The starting design is a 90-residue minibinder that lies against its target, an N-acetyltransferase (possibly a single domain of it), through its first helix and a loop near its C-terminus.

Target sequence: MSIIHRLAQPDDLNGLLALYRELRPQDAPLRADDARRTLQRLLDDPAIRLVVAAKEDHPIATCMLALIPGLAHQAQPFGVIEHVVTAEPYRGHGVALAMIEYALQLAWRKGCYKVMLLSGQQRTGAHQLYLKAGFDGDRERGFVIRRPEGR

Starting binder sequence: GDDDAPLSAKQKRDVKQLFDHFVFLYERALRKRGGSEIDADDFRAAARAFFGEHVSNKRALRALLGLAEFILANGTFDEDDDDFNAILDL

Modelled complex:
């Protein structure tokens, strides 16, 4: 009945693909074998925490947390969050906030000294979500380069 | 019997998942009321209430309560820690 926060499992594949279609409606669909293989690689990667908020064991929101190791900061890792999406019927109900807080707790438990993300300039609703989760949107400047077309 | 059998691999994953979810909910509620320190008696009572509502298998319940004691003794946990995972076999 209530929403469960957990890591993704192989059986979440179809639910995750549905969420990614909402996030990226213009992406061509993956072949079934490629999607299954890619999910398994993510689940097997110790640096990846694919987070799910599930209702009745069906994913209704997801985000990916990457744990980046390094030698700086006394070898404490840092986290990166990407691919945040909540299914349309569940938006505006605190689902994404709880999920981001769950991801942050995973990062702190792994000893991360920080977690960062980038959000598009025009995504004002997402900005409010991240501010409410405790992110600081004013201290750093994000720089993004896209792969050049045709490469 | 079912409750006396060792936990299967699936049951161990389910136990760890439920435990992790409970800790998240408990710590979130603690933060919302301005706290940062876990009261051991309060945590035990909350764990017993929560897991008692969600689990009927006696061995799984014992494992969950053992994991709760692990956090109280160690302050944190890592789902990959050998000592943490050994509790699932008790």
């Amino acid at each position: 009945m209530s929403i469960i926060h957990r890591l993704a499992q192989p059986d979440d594949l179809n639910g995750l693909l549905a969420l990614y279609r909402e996030l990226r409606p213009q992406d061509a669909p993956l072949r079934a074998d490629d999607a299954r293989r890619t999910l398994q690689r993510l689940l097997d990667d110790p640096a990846i925490r694919l987070v799910v908020a599930a209702k009745e064991d069906h994913p209704i929101a997801t985000c990916m947390l990457a744990l980046i190791p390094g030698l700086a900061h006394q070898a404490q890792p840092f986290g990166v969050i990407e691919h945040v999406v909540t299914a349309e019927p569940y938006r505006g109900h605190g689902v994404a906030l709880a999920m981001i807080e769950y991801a942050l707790q995973l990062a702190w438990r792994k000893g991360c000294y920080k977690v960062m993300l980038l959000s598009g300039q025009q995504r004002t609703g997402a900005h409010q979500l991240y501010l409410k989760a405790g992110f600081d949107g004013d201290r750093e400047r994000g720089f993004v380069i896209r792969r050049p077309e045709g490469r | 019997g079912d409750d006396d059998a060792p936990l299967s691999a699936k049951q161990k994953r389910d136990v760890k998942q439920l435990f992790d979810h409970f800790v998240f909910l408990y710590e979130r509620a603690l933060r919302k009321r301005g706290g940062s320190e876990i009261d051991a008696d309060d945590f035990r009572a909350a764990a017993r209430a929560f897991f008692g509502e969600h689990v009927s298998n006696k061995r799984a319940l014992r494992a969950l309560l053992g994991l709760a004691e692990f956090i109280l003794a160690n302050g944190t946990f890592d789902e990959d820690d050998d000592d943490f995972n050994a509790i699932l076999d008790l």

Along the binder's helix, Gln17 meets target Arg6 and Gln9, His21 meets the target strand at Ile4 and His5, and Phe24 sits between that strand and a target helix. Binder Asp20 and Arg28 form salt bridges to this helix. In the binder's loop, Phe77 rests against target Arg109, while Asp78, Glu79 and Asp80 pair with a basic patch formed by target Arg49 and Lys110.

All structures and outcomes here are computed predictions, untested by experiment. Each round makes one mutation in the parent sequence, the best design so far, and is judged against it.

## Round 1: Gln17Trp

Assuming the binder acquires Gln17Trp, the complex is predicted to be far less stable. Gln17 lies against target Arg6 and hydrogen-bonds to Gln9, whereas the variant cannot be placed reliably. The bulky indole may be unable to stand in for a slender amide at this polar site.

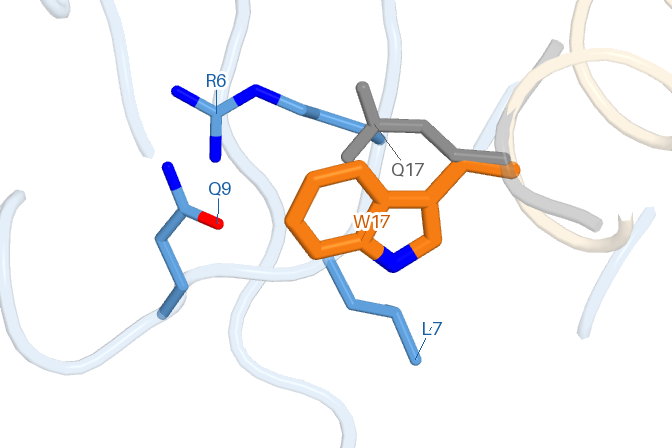
Gln17Trp beside target Arg6, Leu7 and Gln9, with the old side chain in gray, the new one in orange and target residues in blue. Throughout, dashed lines are the polar contacts of just the one model drawn; the description keeps to bonds found in a majority of the models.

## Round 2: Phe77Leu

Edited by Phe77Leu, the binder is expected to bind less strongly. Phe77 rests against target Arg109, and with leucine the binding arrangement becomes uncertain. An aromatic face may suit the arginine better than a branched aliphatic group does.

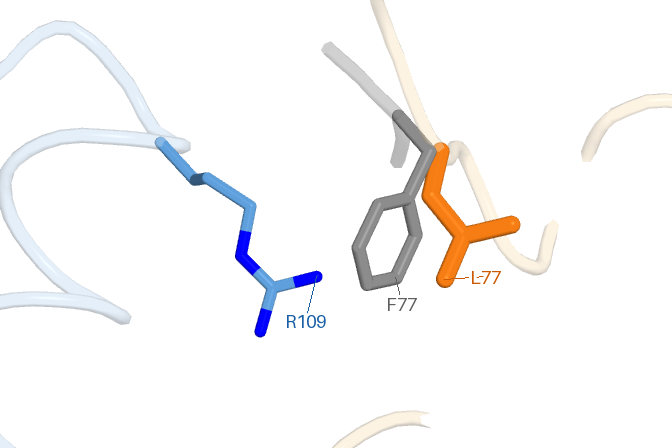
Phe77Leu beside target Arg109.

## Round 3: Asp20Val

For the Asp20Val variant, predicted binding improves. Asp20 touches and hydrogen-bonds to target Tyr102 and forms a salt bridge with Arg109. Valine keeps only the nonpolar contact with Tyr102, and binder Glu79 also loses its bridge to target Arg49. Covering the tyrosine ring without having to strip water from a carboxylate may outweigh these losses. The variant becomes the parent sequence.

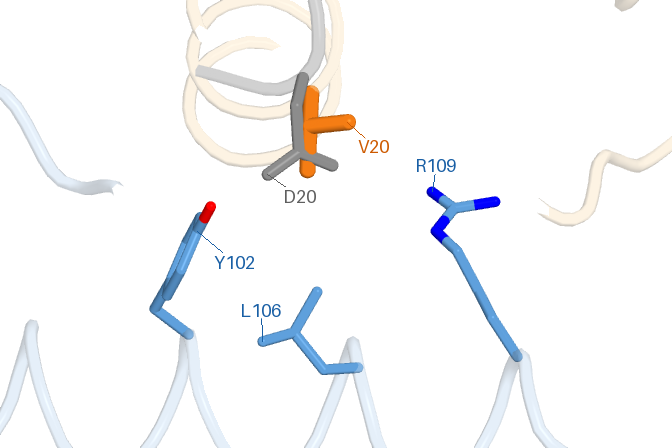
Asp20Val with target Tyr102, Leu106 and Arg109.

## Round 4: Phe24Arg

Phe24Arg is computed to be highly unfavorable for binding. Phe24 nestles among target His5, Ala98, Glu101, Tyr102 and Gln105, while the arginine variant finds no dependable placement. Although Glu101 offers an opposite charge, a flexible, charged chain probably fills this site poorly.

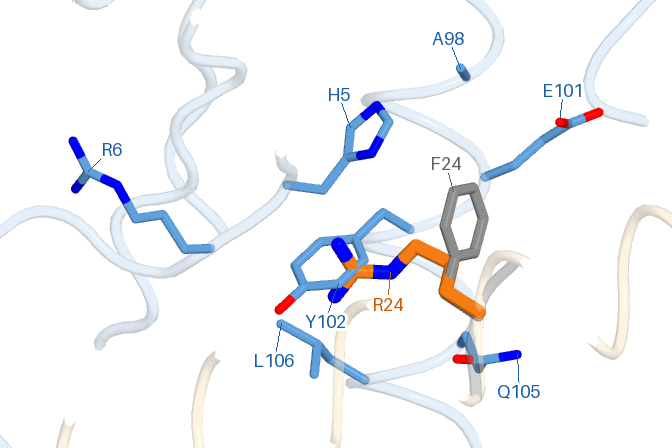
Phe24Arg, with the variant laid onto the earlier design's pose, among target His5, Ala98, Glu101, Tyr102 and Gln105.

## Round 5: Glu79Leu

With Glu79Leu, the modelled complex is less stable. Glu79 now only grazes target Leu7 and Arg49, and leucine makes no lasting contact. Binder Asp78 gains a salt bridge to target Arg109 but stops lying against Lys110; binder Phe77 leaves Arg109, and Gln17 loses its hydrogen bond to target Gln9. The acid may help position the loop over the basic surface even without a firm partner.

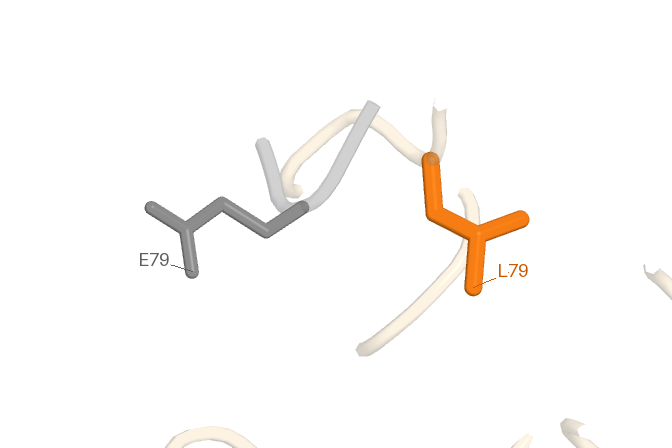
Glu79Leu, with the old binder laid onto the new pose and no target residue close enough to be drawn.

## Round 6: Val23Arg

If the binder is edited by Val23Arg, it is predicted to bind less strongly. Val23 brushes target Gln105 and Arg109, and arginine brushes only Gln105. Binder Asp14 replaces Gln17 in hydrogen-bonding to target Gln9, and Gln17 gains contact with Leu7. In the loop, Asp78 ceases to rest on target Lys110 and Asp80 loses its bridge to Arg49. A positive charge near target Arg109 may unsettle the fit.

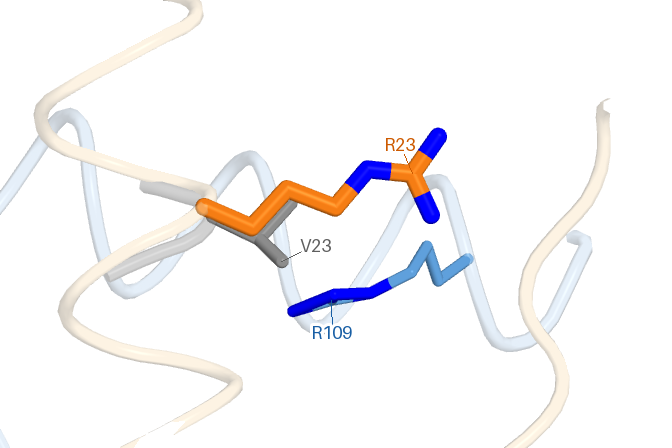
Val23Arg near target Arg109.

## Round 7: Val23Tyr

For the Val23Tyr variant, binding is expected to improve. Where valine only skims target Gln105 and Arg109, tyrosine settles against Gln105, and binder Glu79 gains a salt bridge to Arg109. The larger, uncharged ring plausibly spans a gap that valine leaves open. This mutation joins Asp20Val in the parent sequence.

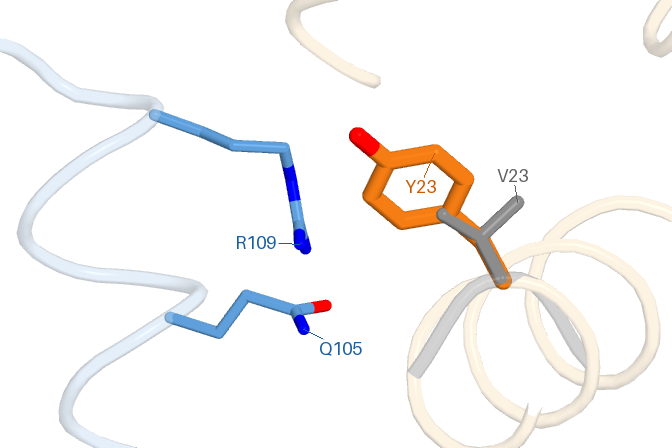
Val23Tyr with target Gln105 and Arg109.

## Round 8: Phe24His

Phe24His is strongly unfavorable for predicted binding. The phenyl ring's fit between target His5 and the helix bearing Tyr102 gives way to an uncertain arrangement. Histidine is aromatic but smaller and more polar, which suggests that aromaticity alone is insufficient here.

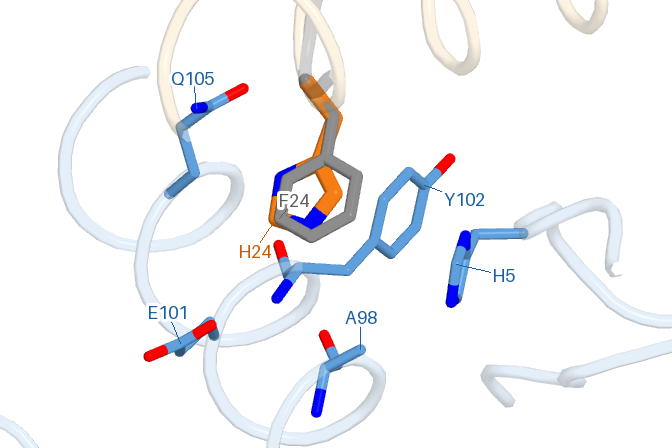
Phe24His, with the variant laid onto the earlier design's pose, among target His5, Ala98, Glu101, Tyr102 and Gln105.

## Round 9: Asp80Asn

Assuming the binder acquires Asp80Asn, the computed complex is much less stable. Asp80 forms salt bridges with target Arg49 and Lys110, which asparagine merely grazes. Because the two side chains are nearly the same shape, the negative charge is probably what holds this part of the loop to the target.

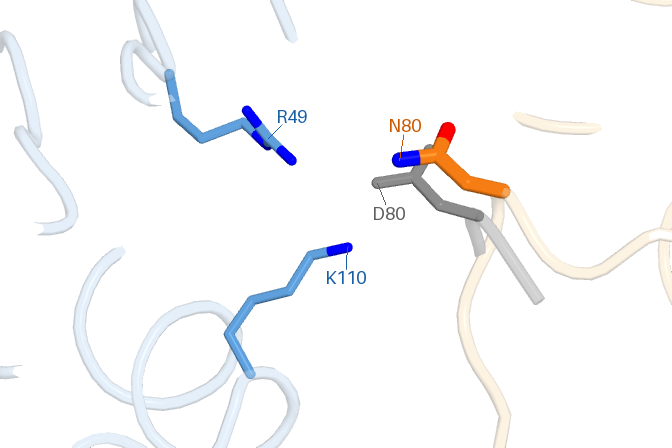
Asp80Asn with target Arg49 and Lys110.

## Round 10: Asp14Glu

Edited by Asp14Glu, the binder is predicted to bind about as strongly as before. Neither acid stays in contact with the target, so lengthening the side chain while keeping its charge appears to matter little. The parent sequence retains Asp14.

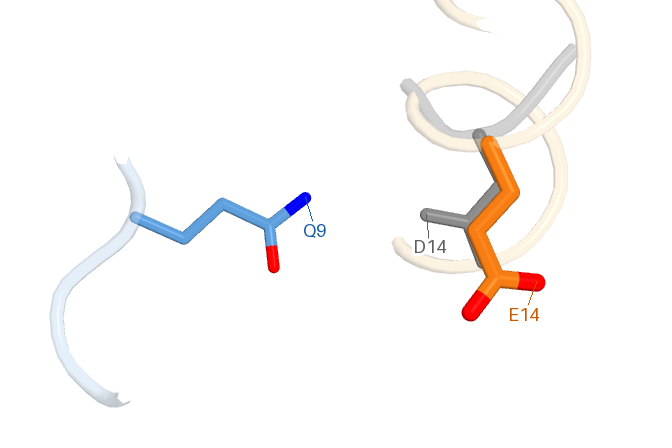
Asp14Glu near target Gln9.

## Round 11: Gly1Asp

For the Gly1Asp variant, modelled binding persists essentially unchanged. Neither glycine nor aspartate engages the target from the binder's N-terminus, so the added charge has no evident partner. The mutation is not carried forward.

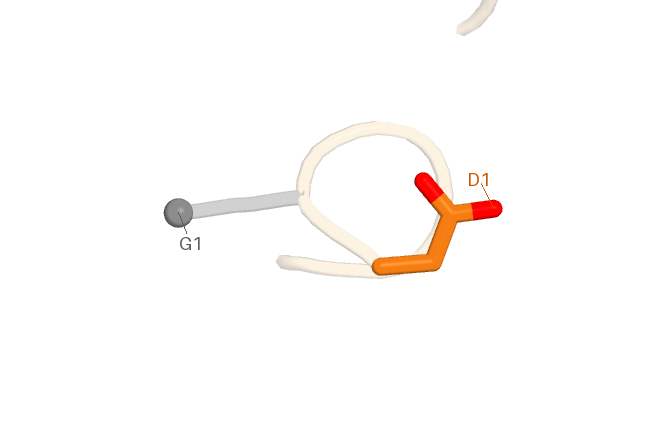
Gly1Asp, with the old binder laid onto the new pose and no target residue close enough to be drawn.

## Round 12: Tyr23Lys

Tyr23Lys is expected to be very unfavorable for binding. Tyrosine lies against target Gln105, whereas lysine holds no contact. Also lost are binder Gln17's hydrogen bond to target Gln9, Asp78's packing with Lys110 and Asp80's bridge to Arg49. Arginine at this position causes the same three losses, supporting the inference that positive charge here disturbs the wider interface.

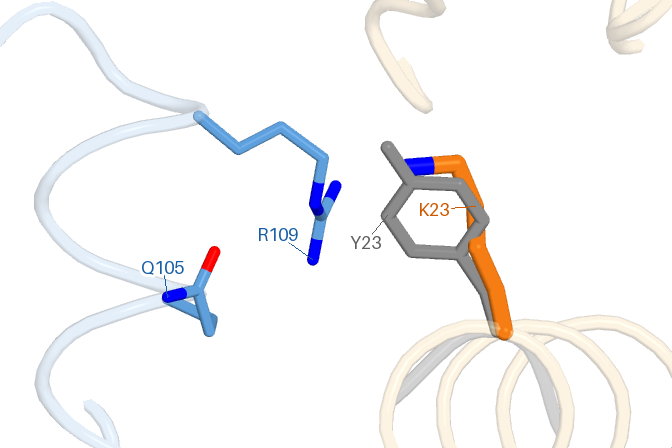
Tyr23Lys with target Gln105 and Arg109.

## Round 13: Phe24Tyr

With Phe24Tyr, the complex is predicted to be far less stable. Tyrosine keeps the phenylalanine's neighbors and adds hydrogen bonds to target Glu101 and the backbone of Ala98. Binder Arg28, however, loses both its contact with Ala98 and its salt bridge to Glu101. The hydroxyl appears to compete for the arginine's partners, so the new hydrogen bonds may cost more than they return.

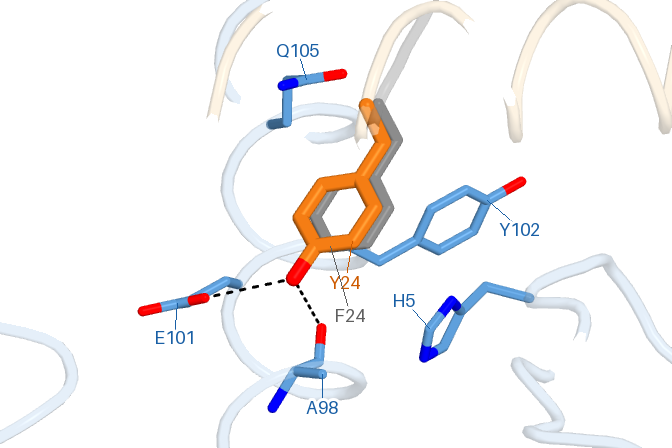
Phe24Tyr among target His5, Ala98, Glu101, Tyr102 and Gln105.

## Round 14: Phe24Leu

If the binder is edited by Phe24Leu, it is computed to bind much less strongly. Phenylalanine reaches both the target's strand and its helix, but the leucine variant has no well-defined position on the target. Together with the other substitutions here, this suggests that the site needs the size, flatness and nonpolar edge of a phenyl ring.

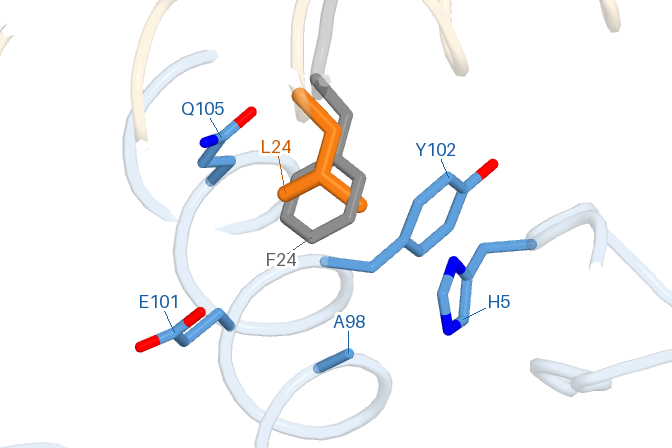
Phe24Leu among target His5, Ala98, Glu101, Tyr102 and Gln105.

## Round 15: Glu79Gln

For the Glu79Gln variant, predicted binding deteriorates. In the current parent sequence Glu79 forms a salt bridge with target Arg109, while glutamine only brushes Leu7. Both neutral replacements, one nonpolar and one polar, fare worse than glutamate, which points to charge as the useful property.

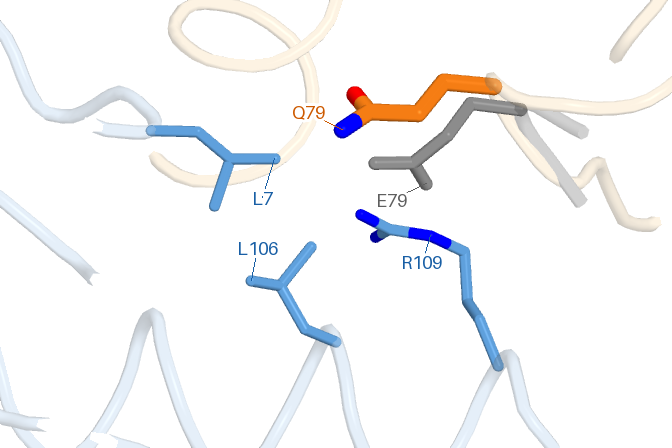
Glu79Gln with target Leu7, Leu106 and Arg109.

## Round 16: Arg28His

Arg28His is modelled as highly unfavorable for binding. Arginine lies along target Ala98 and forms a salt bridge with Glu101, whereas histidine retains only a hydrogen bond to Glu101. Shorter and mostly uncharged at neutral pH, it probably supplies neither the reach nor the electrostatic attraction that this end of the interface needs.

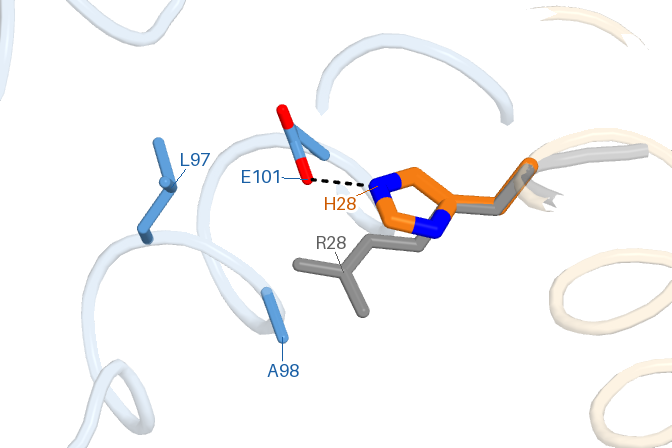
Arg28His with target Leu97, Ala98 and Glu101.

## Round 17: His21Ser

Assuming the binder acquires His21Ser, the complex is expected to be less stable. His21 covers target Ile4 and His5 and hydrogen-bonds to the His5 backbone. Serine preserves the hydrogen bond but loses the packing, implying that the ring's coverage of the strand contributes in its own right.

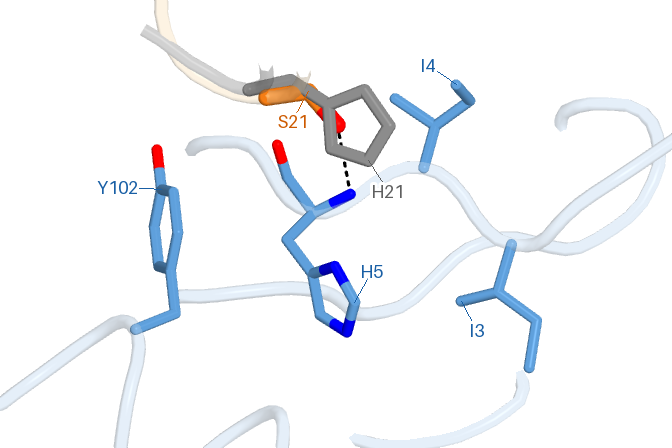
His21Ser with target Ile3, Ile4, His5 and Tyr102.

## Round 18: Arg13Phe

Edited by Arg13Phe, the binder is predicted to bind more strongly. Arg13 has no persistent target contact, whereas phenylalanine lies against Gln9 in a target loop. Binder Lys10 takes over from Gln17 in hydrogen-bonding to Gln9, and Gln17 gains contact with target Leu7. The ring seems to extend the interface along the binder's helix, though the rearranged neighbors may also contribute. The mutation is kept.

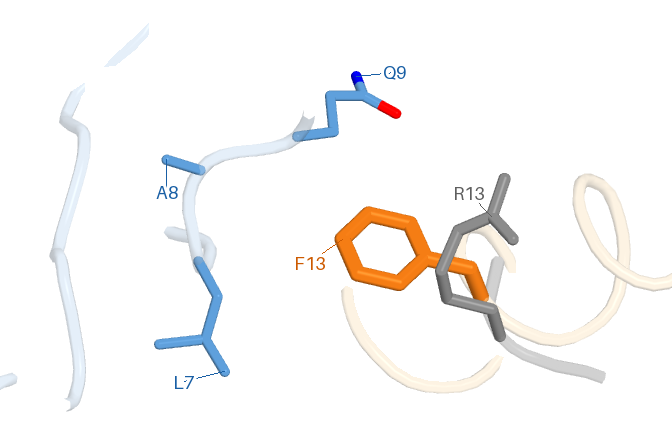
Arg13Phe with target Leu7, Ala8 and Gln9.

## The resulting design

The best design combines Arg13Phe, Asp20Val and Val23Tyr. Its predicted binding is far better than that of the starting design, and its interface is modelled with confidence.

Final binder sequence: GDDDAPLSAKQKFDVKQLFVHFYFLYERALRKRGGSEIDADDFRAAARAFFGEHVSNKRALRALLGLAEFILANGTFDEDDDDFNAILDL

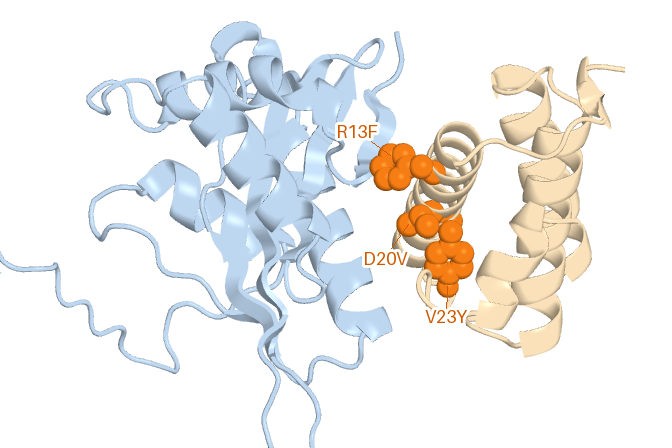
The whole final complex, with the target in pale blue, the binder in pale orange and the side chains that differ from the start as orange spheres.

## What the target asks of a binder

The predictions favor a helix built around Phe24, which fits between target His5 and the helical surface from Ala98 to Gln105; arginine, histidine, tyrosine and leucine are all poor substitutes. Beside it, they favor the long, positive Arg28 for target Glu101, and the His21 ring over Ile4 and His5. Binder Gln17 follows the same strand at Arg6 and Leu7, where tryptophan is best avoided. Binder Glu27 also hydrogen-bonds to target Gln105 in the final model, but its contribution is untested.

Elsewhere on the helix, predicted gains come from uncharged side chains that cover target surface: valine at position 20 against Tyr102, tyrosine at 23 against Gln105 and phenylalanine at 13 against Gln9. Positive charge at position 23 is disfavored, while the mutations tried at positions 1 and 14 make little difference.

In the binder's loop, the predictions favor an aromatic Phe77 against target Arg109 and acids facing Arg49, Arg109 and Lys110. Asp78 is part of this acidic cluster but is never varied. Neutralizing Glu79 or, especially, Asp80 is expected to weaken binding.